# Designing an antibody Fv against a Sphingomonas DUF6894 protein

Target, a DUF6894 domain-containing protein from unclassified Sphingomonas: MTIYFFNIIEGDEYISDLEGIDCSDLAAVQKAAIAGASGLIAEAMKKGEQDYRGRFEVADERGATVLSLAFACPITIKIIPPLAKES

Starting Fv, numbered sequentially along each chain: VH: DVQLVESGGGLVQPGGSRKLSCSASGFTPGIKEEHWVRQAPEKGLEWVAYISVVGDTIYYADTVKGRFTISRDDPKNTLFLQMTSLRSEDTAMYYCVRTDMLVRRRLQIFWGQGTTLTVSS VL: DIVMTQATSSVPVTPGESVSISCRSSKSVVNSNGKTYLYWFLQRPGQSPQLLIYRVSIRQSGVPDRFSGSGSGTAFTLTISRLEAEDVGVYYCMQREEGPYTFGAGTKLELK

Predicted complex (target, then binder):
């Protein structure tokens, strides 16, 4: 069992991964981080957030960072006025 | 509105085979680890199998190793337990268990309602 | 395999009291990373189990602060202060340090 800690930075907040995630190698860490970022973005969109961004700082069991991965999802929604009818 | 629903249980003869399914709905895509846990009638909990986040690490309880296979279909959000060479001691309620790491930035563990497998002549 | 022992199988309880449930492991459940992978679950009558505490002492979201966990190495305790009637059920400790993952046999809390 090889545990990595997927810590998150969101603005001024640092959110520690208290449990850790079992990943067999660094390729698995990267796949998990990408999936995790996708999940965080999806959660933010379900809550109606208009701009979500953050960063993973993935640490090994000694606390050394092995991956830093930034993610962002800006959303723009515009109401387009209806076209005037021609008489 | 997250939900885990097991299916595929029922009555099976000793030596038989059965495939359990667990359908997940309402979950946000993300990091997950999944398990099967069983509970024989009037008994405690027994962990059965584990599959890691990317599916490349799998563990089994010694009592089922070589007979049971855990797998999943990530596009369909479905976890499976293929069981062969079933014995009477495999009779239990089978739960699927999902650990979501990044939902709301806290560890969350979800359990299904269970499906009953009965191995009897 | 790591054997998890809950020496007490049943404890009669009265609402309002404090109660402690013990769990011991046959060997250390402390990972080389310094973290201790010890969990507590509650199974209320007729329900699926639910997580109460992970990593010895960290409460899952939504778990009241009357539940607390402590311990180290091979000896662990779940304490329930100001017990409520809804707290009855079977409490299981579990280790995830080493596969196969294992549960204790459970400690049942039941009203006197």
């Amino acid at each position: 069992m090889t545990i990595y800690f997927f810590n998150i930075i969101e603005g001024d907040e640092y959110i520690s991964d208290l449990e850790g995630i079992d990943c067999s190698d660094l390729a698995a860490v990267q796949k998990a981080a990408i999936a995790g970022a996708s999940g965080l973005i999806a959660e933010a969109m379900k809550k109606g957030e208009q701009d979500y961004r953050g960063r993973f700082e993935v640490a090994d069991e000694r606390g050394a960072t092995v991956l830093s991965l930034a993610f962002a999802c800006p959303i723009t929604i515009k109401i387009i006025p209806p076209l005037a009818k021609e008489s | 509105d997250v939900q885990l629903v097991e299916s595929g249980g029922g009555l099976v003869q000793p030596g038989g085979s059965r495939k359990l399914s667990c359908s997940a709905s309402g979950f946000t895509p993300g990091i997950k680890e999944e398990h099967w846990v069983r509970q024989a009638p009037e008994k405690g909990l027994e962990w059965v199998a584990y599959i890691s986040v990317v599916g490349d690490t799998i563990y089994y309880a010694d009592t089922v190793k070589g007979r049971f296979t855990i797998s999943r279909d990530d596009p369909k959000n479905t976890l499976f337990l293929q069981m062969t060479s079933l014995r009477s001691e495999d009779t239990a309620m089978y739960y699927c268990v999902r650990t979501d790491m990044l939902v709301r930035r806290r560890l969350q563990i979800f359990w299904g309602q269970g499906t009953t497998l009965t191995v009897s002549s | 395999d790591i054997v998890m022992t809950q020496a007490t199988s049943s404890v009669p309880v009265t609402p309002g009291e404090s109660v402690s449930i013990s769990c011991r492991s046959s060997k250390s459940v402390v990972n080389s990373n310094g973290k201790t992978y010890l969990y507590w679950f509650l199974q209320r009558p007729g329900q699926s189990p639910q997580l109460l505490i992970y990593r010895v002492s960290i409460r899952q979201s939504g778990v009241p602060d009357r539940f607390s966990g402590s311990g180290s190495g091979t000896a662990f305790t779940l304490t329930i202060s100001r017990l409520e009637a809804e707290d009855v059920g079977v409490y299981y400790c579990m280790q995830r340090e080493e596969g196969p993952y294992t549960f204790g046999a459970g400690t049942k809390l039941e009203l006197k």

All structures and binding outcomes here are computed predictions, not measurements.

## Design 1

Q: Is the VH Y50W/V103S variant predicted to bind more tightly than the starting Fv?

A: No, less tightly. VH Tyr50 and Val103 originally graze target Asp22 and Glu43, respectively. The variant cannot be placed reliably on the target, so its contacts offer no explanation. The starting Fv remains the running best.

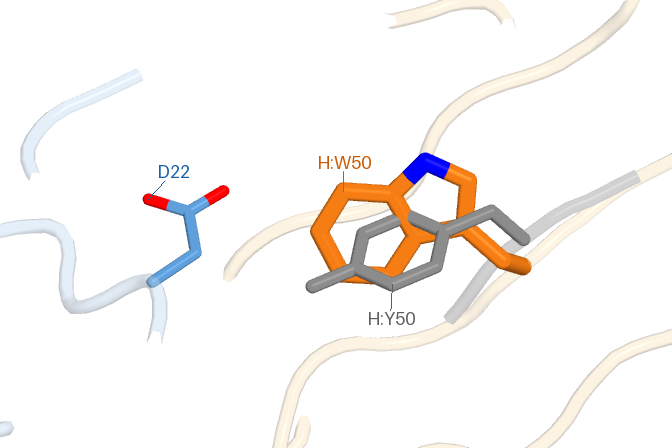
VH Y50W near target Asp22, with the old side chain gray, the new one orange and the target blue. Only one of the repeated predictions is pictured each time, with dashes for its possible hydrogen bonds; the text counts only contacts that most of the models share.

## Design 2

Q: Tighter or looser predicted binding after VH L107P and VL I58V?

A: Neither, really. VH Pro107 rests against target Glu19 as leucine did. The shorter VL Val58 loses target Leu18, but VL Arg55 now leans on that residue, perhaps compensating. Neither substitution is kept.

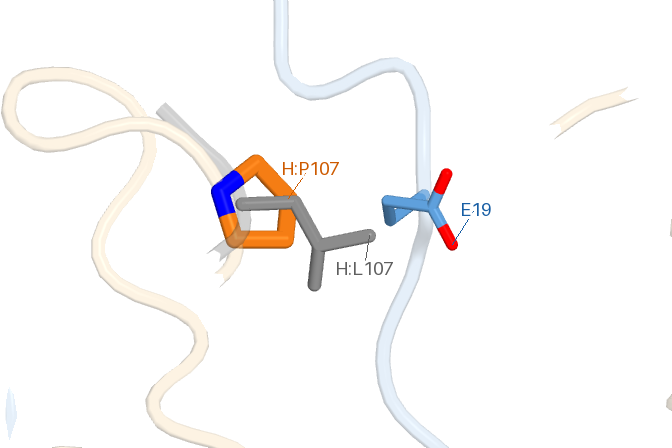
VH L107P beside target Glu19.

## Design 3

Q: What is the expected affinity change for VL K35W/E97F?

A: None to speak of. VL Trp35 keeps lysine's contact with target Phe5 and adds Asp17 and Leu18, while VL position 97 only brushes target Met1 either way. Losses elsewhere, including VL Asn33 against target Glu61, may offset the broader ring. The running best stands.

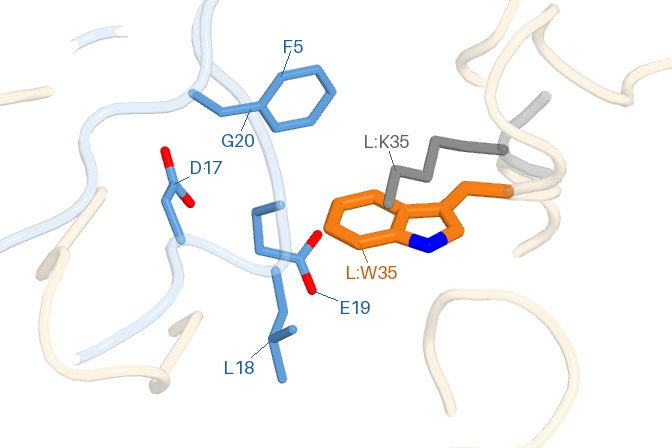
VL K35W with target Phe5, Asp17 and Leu18.

## Design 4

Q: Compare the VH V54Y plus VL S32N variant with the running best: which is predicted to bind more tightly?

A: The running best, which stays. Its VH Val54 sits against target helix residues Ala28 and Lys31, and VL Ser32 skims target Glu61. Tyrosine may be too bulky beside the helix, but the variant yields no dependable structure to check.

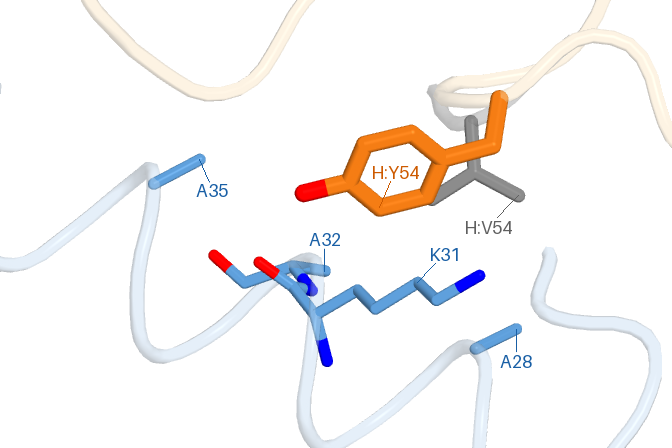
VH V54Y with target Ala28, Lys31 and Ala32.

## Design 5

Q: What verdict would you expect for VH Y59K with VL Y37E?

A: Neutral; predicted binding is flat. VH Lys59 loses faint contacts with target Met1 and Asp22. VL Glu37 gives up tyrosine's packing against target Glu19 and its hydrogen bond to that backbone. The Fv shifts and finds other contacts, which may compensate. The pair is dropped.

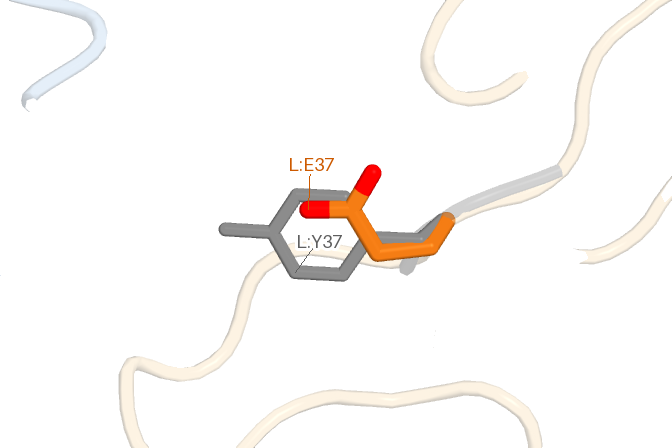
VL Y37E, with the old binder overlaid on the new pose and no target residue near enough to draw.

## Design 6

Q: Is the predicted effect of VH I31L/E33Q on affinity positive, negative, or null?

A: Positive, and large. VH Leu31 retains isoleucine's contacts with target Ile21, Ala32 and Gly36 and also reaches Phe6 and Phe56. Branching farther from the backbone seems to suit this hydrophobic patch.

VH Gln33 keeps the hydrogen bond to target Asp22's backbone and adds packing against Ile21. Removing a negative charge beside an aspartate plausibly helps, and VH Tyr50 now hydrogen-bonds to target Asp22 too. Neither substitution can be credited alone; both enter the new running best.

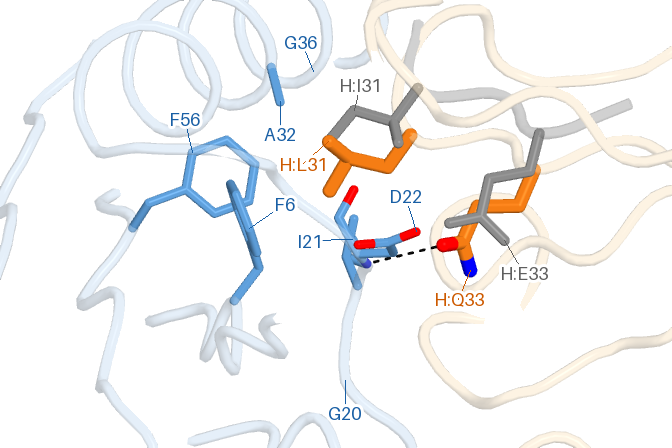
VH I31L/E33Q with target Phe6, Ile21, Asp22 and Phe56.

## Design 7

Q: Is the VH L102F plus VL K35F variant predicted to bind more tightly than the running best?

A: No, far less tightly. VH Leu102 lies against target helix residues Gly36 and Leu40, whereas phenylalanine finds no lasting contact, suggesting a poor fit. VL position 35 trades target Phe5 for Leu18, and VH Leu31 loses target Phe6. The pair is discarded.

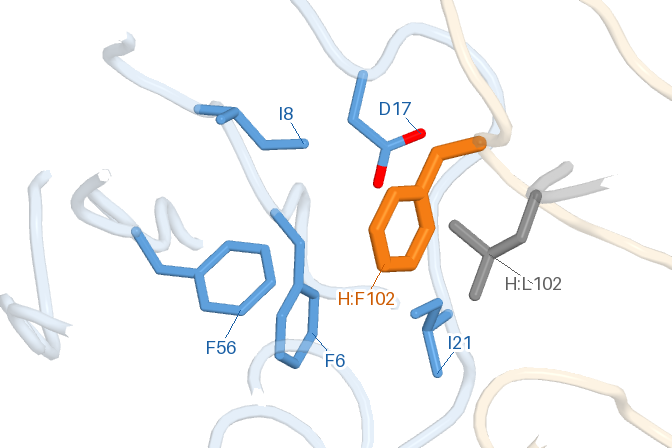
VH L102F near target Phe6, Ile8 and Phe56, with the old binder overlaid on the new pose.

## Design 8

Q: Tighter or looser modelled binding after VH D100N and VL E98H?

A: Neither, really. These positions make no consistent target contact before or after. The Fv shifts, with VH Leu31 exchanging target Phe6 for Ala35. The running best is unchanged.

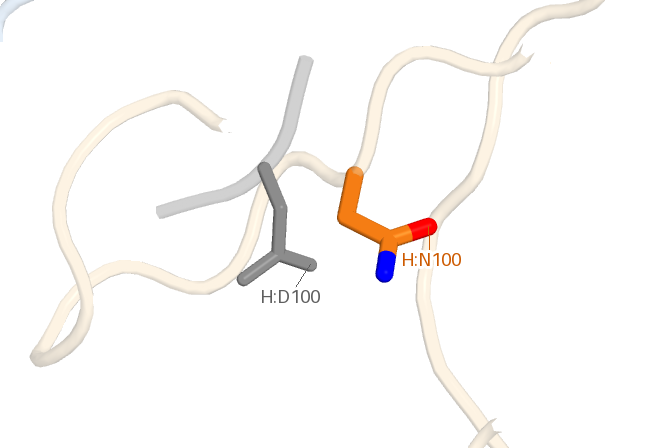
VH D100N, with no target residue close enough to draw.

## Design 9

Q: What is the expected affinity change for VH V54I/D100N?

A: A decrease. VH Val54 touches target Ala28, Lys31 and Ala32; isoleucine loses Ala28, and the Fv shifts. VH position 100 stays out of contact, and asparagine there is tolerated in design 8, so the larger residue at 54 is the likelier cause. Neither is kept.

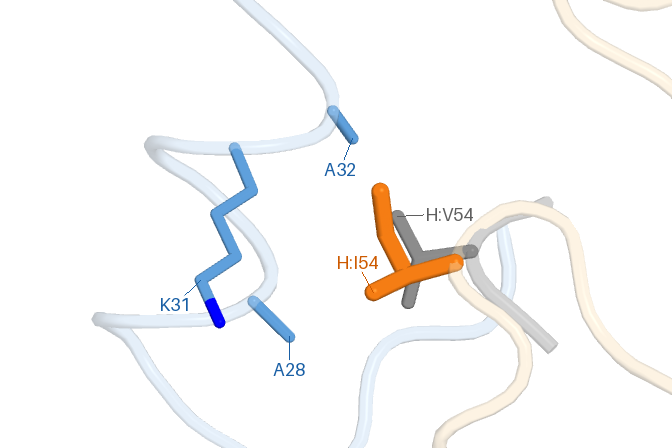
VH V54I with target Ala28, Lys31 and Ala32.

## Design 10

Q: Which is predicted to bind more tightly, the VH D56V/R105N variant or the running best?

A: The running best, by far, so it stays. VH Asp56 hydrogen-bonds to target Ser24, despite nearby Asp25. VH Arg105 lies against target Ile15 and forms salt bridges with Glu10 and Glu43. The variant has no trustworthy placement, but valine's side chain cannot hydrogen-bond and asparagine has no charge, so either loss could matter.

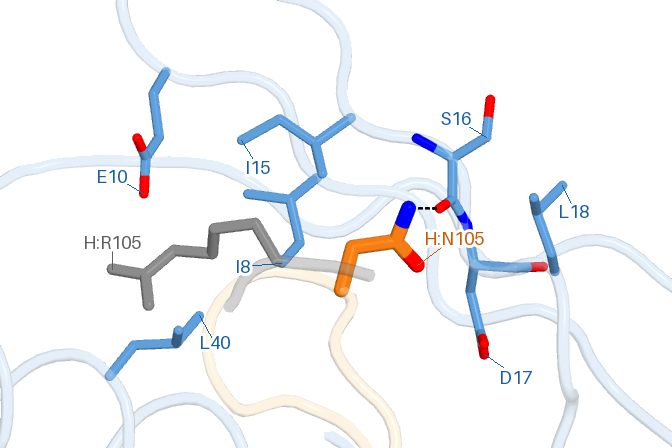
VH R105N with target Glu10, Ile15 and their neighbours.

## Design 11

Q: What verdict would you give VH Q33H/Y50R?

A: Unfavourable; predicted binding falls sharply. VH His33 still touches target Ile21 but loses the hydrogen bond to Asp22's backbone. VH Arg50 replaces tyrosine's hydrogen bond to target Asp22 with a salt bridge. That charge pair apparently cannot make up for a shift that takes VH Thr28 and Pro29 off the target helix. Both substitutions are dropped.

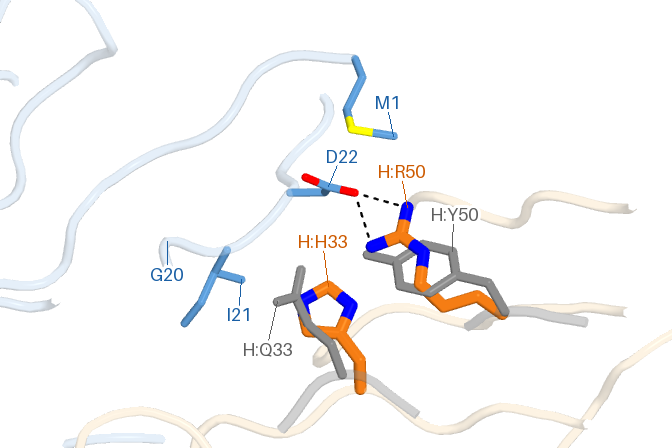
VH Q33H/Y50R with target Ile21 and Asp22.

## Design 12

Q: Is the computed effect of VH S52R with VL I58L on affinity positive, negative, or null?

A: Strongly negative. In the running best, which stays, VH Ser52 just reaches target Asp22 and VL Ile58 has no stable contact. Arginine may crowd a site suited to serine, though without a reliable variant structure this is a guess.

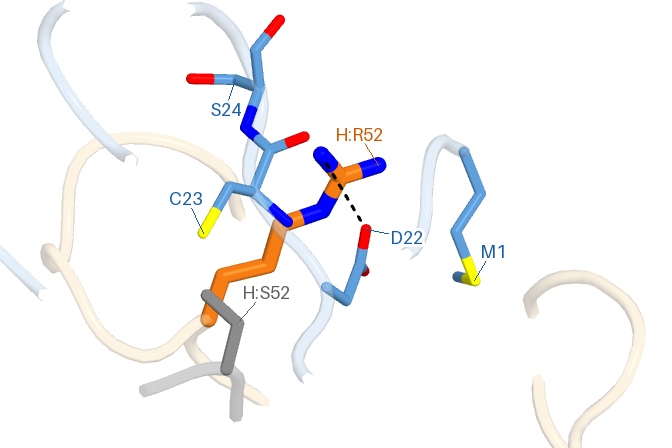
VH S52R near target Asp22, Cys23 and Ser24.

## Design 13

Q: Is the VH L31F plus VL R96Y variant expected to bind more tightly than the running best?

A: No, much less tightly. VH Phe31 touches the same target residues as leucine, so its bulk adds no partners. VL Tyr96 forfeits arginine's salt bridge with target Glu19 and only grazes Met1. Lost charge pairing, crowding or both could be responsible. Neither substitution carries forward.

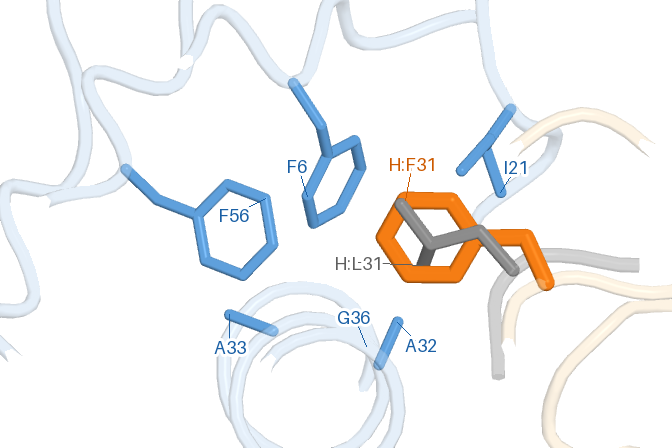
VH L31F with target Phe6, Ile21 and Phe56.

## Design 14

Q: Tighter or looser predicted binding after VH V53Y and VL N33Y?

A: Much looser. Where VL Asn33 touches target Glu61, tyrosine spreads over Phe5 and Asp60 through Gly63, adding hydrogen bonds. However, VH Tyr53 swaps valine's contact with target Ile21 for Ala35, and VH Leu31 loses target Phe56. Disturbing the hydrophobic patch may cost more than the new contacts repay. The running best stands.

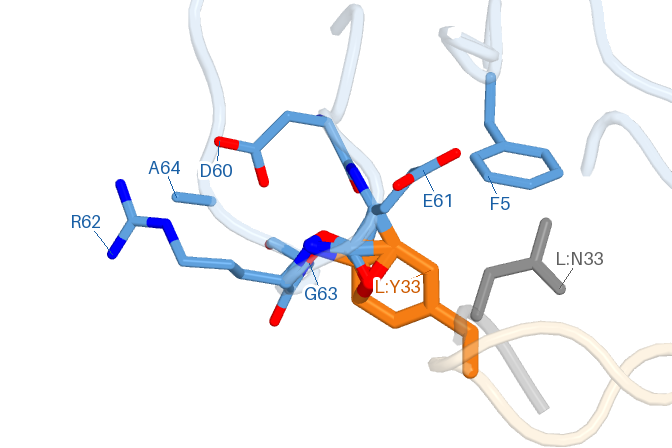
VL N33Y with target Phe5 and Asp60 through Ala64, the old binder overlaid on the new pose.

## Design 15

Q: What is the expected affinity change for VL N31S/K35D?

A: A decrease. VL Ser31 loses asparagine's light contacts with target Met1 and Glu61. VL Asp35 scarcely reaches target Phe5, where lysine rested. A short acid is plausibly a poor partner for that ring, though the two effects cannot be separated. Neither substitution is kept.

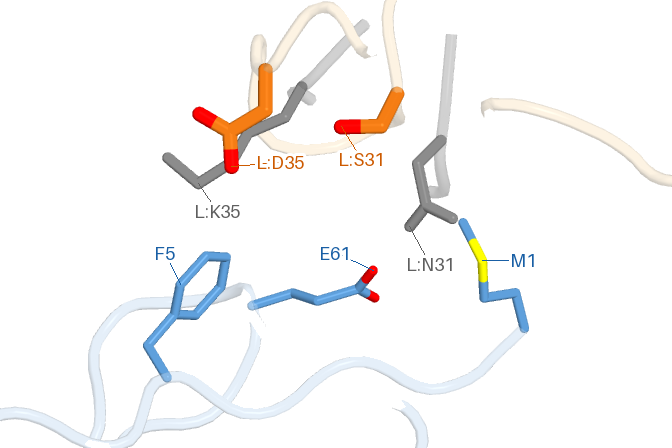
VL N31S/K35D with target Met1, Phe5 and Glu61.

## Design 16

Q: Compare the VL K35F/Y37F variant with the running best: which is predicted to bind more tightly?

A: The variant. VL Phe35 keeps target Phe5 and adds Glu61. VL Phe37 loses tyrosine's hydrogen bond to target Glu19's backbone but still lies against Glu19 and gains Ile3. VL Asn31 and Asn33 replace Ser32 in hydrogen-bonding to target Glu61.

Nonpolar rings appear to suit target Ile3 and Phe5. Credit belongs to the pair, especially as aromatics at VL position 35 accompany no gain in designs 3 and 7. Both substitutions are kept.

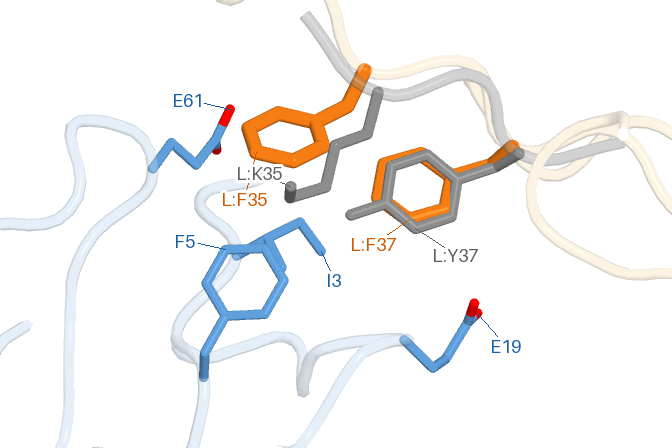
VL K35F/Y37F with target Ile3, Phe5, Glu19 and Glu61.

## What this target wants

The overall best is design 16, carrying VH I31L/E33Q and VL K35F/Y37F. It is predicted to bind far better than the starting Fv, with moderate confidence in the modelled interface.

Its sequence: VH: DVQLVESGGGLVQPGGSRKLSCSASGFTPGLKQEHWVRQAPEKGLEWVAYISVVGDTIYYADTVKGRFTISRDDPKNTLFLQMTSLRSEDTAMYYCVRTDMLVRRRLQIFWGQGTTLTVSS VL: DIVMTQATSSVPVTPGESVSISCRSSKSVVNSNGFTFLYWFLQRPGQSPQLLIYRVSIRQSGVPDRFSGSGSGTAFTLTISRLEAEDVGVYYCMQREEGPYTFGAGTKLELK

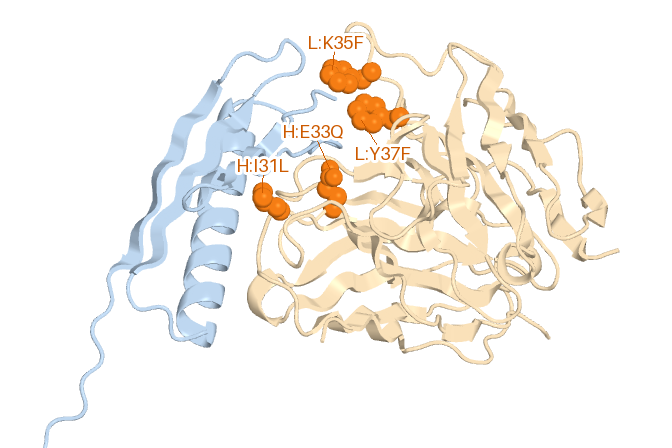
The final complex, target pale blue and binder pale orange, with side chains that differ from the start as orange spheres.

The predictions favor moderately sized aliphatic side chains on the target's helix and adjoining hydrophobic patch: VH Leu31 against target Phe6, Ile21, Ala32 and Phe56, supported by VH Val53, Val54 and Leu102. Near target Ile3 and Phe5, they favor phenylalanines together at VL positions 35 and 37.

Around target Asp22, they favor neutral hydrogen-bonding partners, VH Gln33 and Tyr50, with VH Asp56 bonding to nearby target Ser24. They also favor retaining two arginines: VH Arg105 for target Glu10 and Glu43, and VL Arg96 for target Glu19 and Asp22.

Since every design changes two residues, the warnings are inferences. The predictions argue against extra bulk at VH positions 50, 52, 53, 54 and 102, an acid at VL position 35, removing either arginine, and gaining new contacts at the expense of the hydrophobic patch.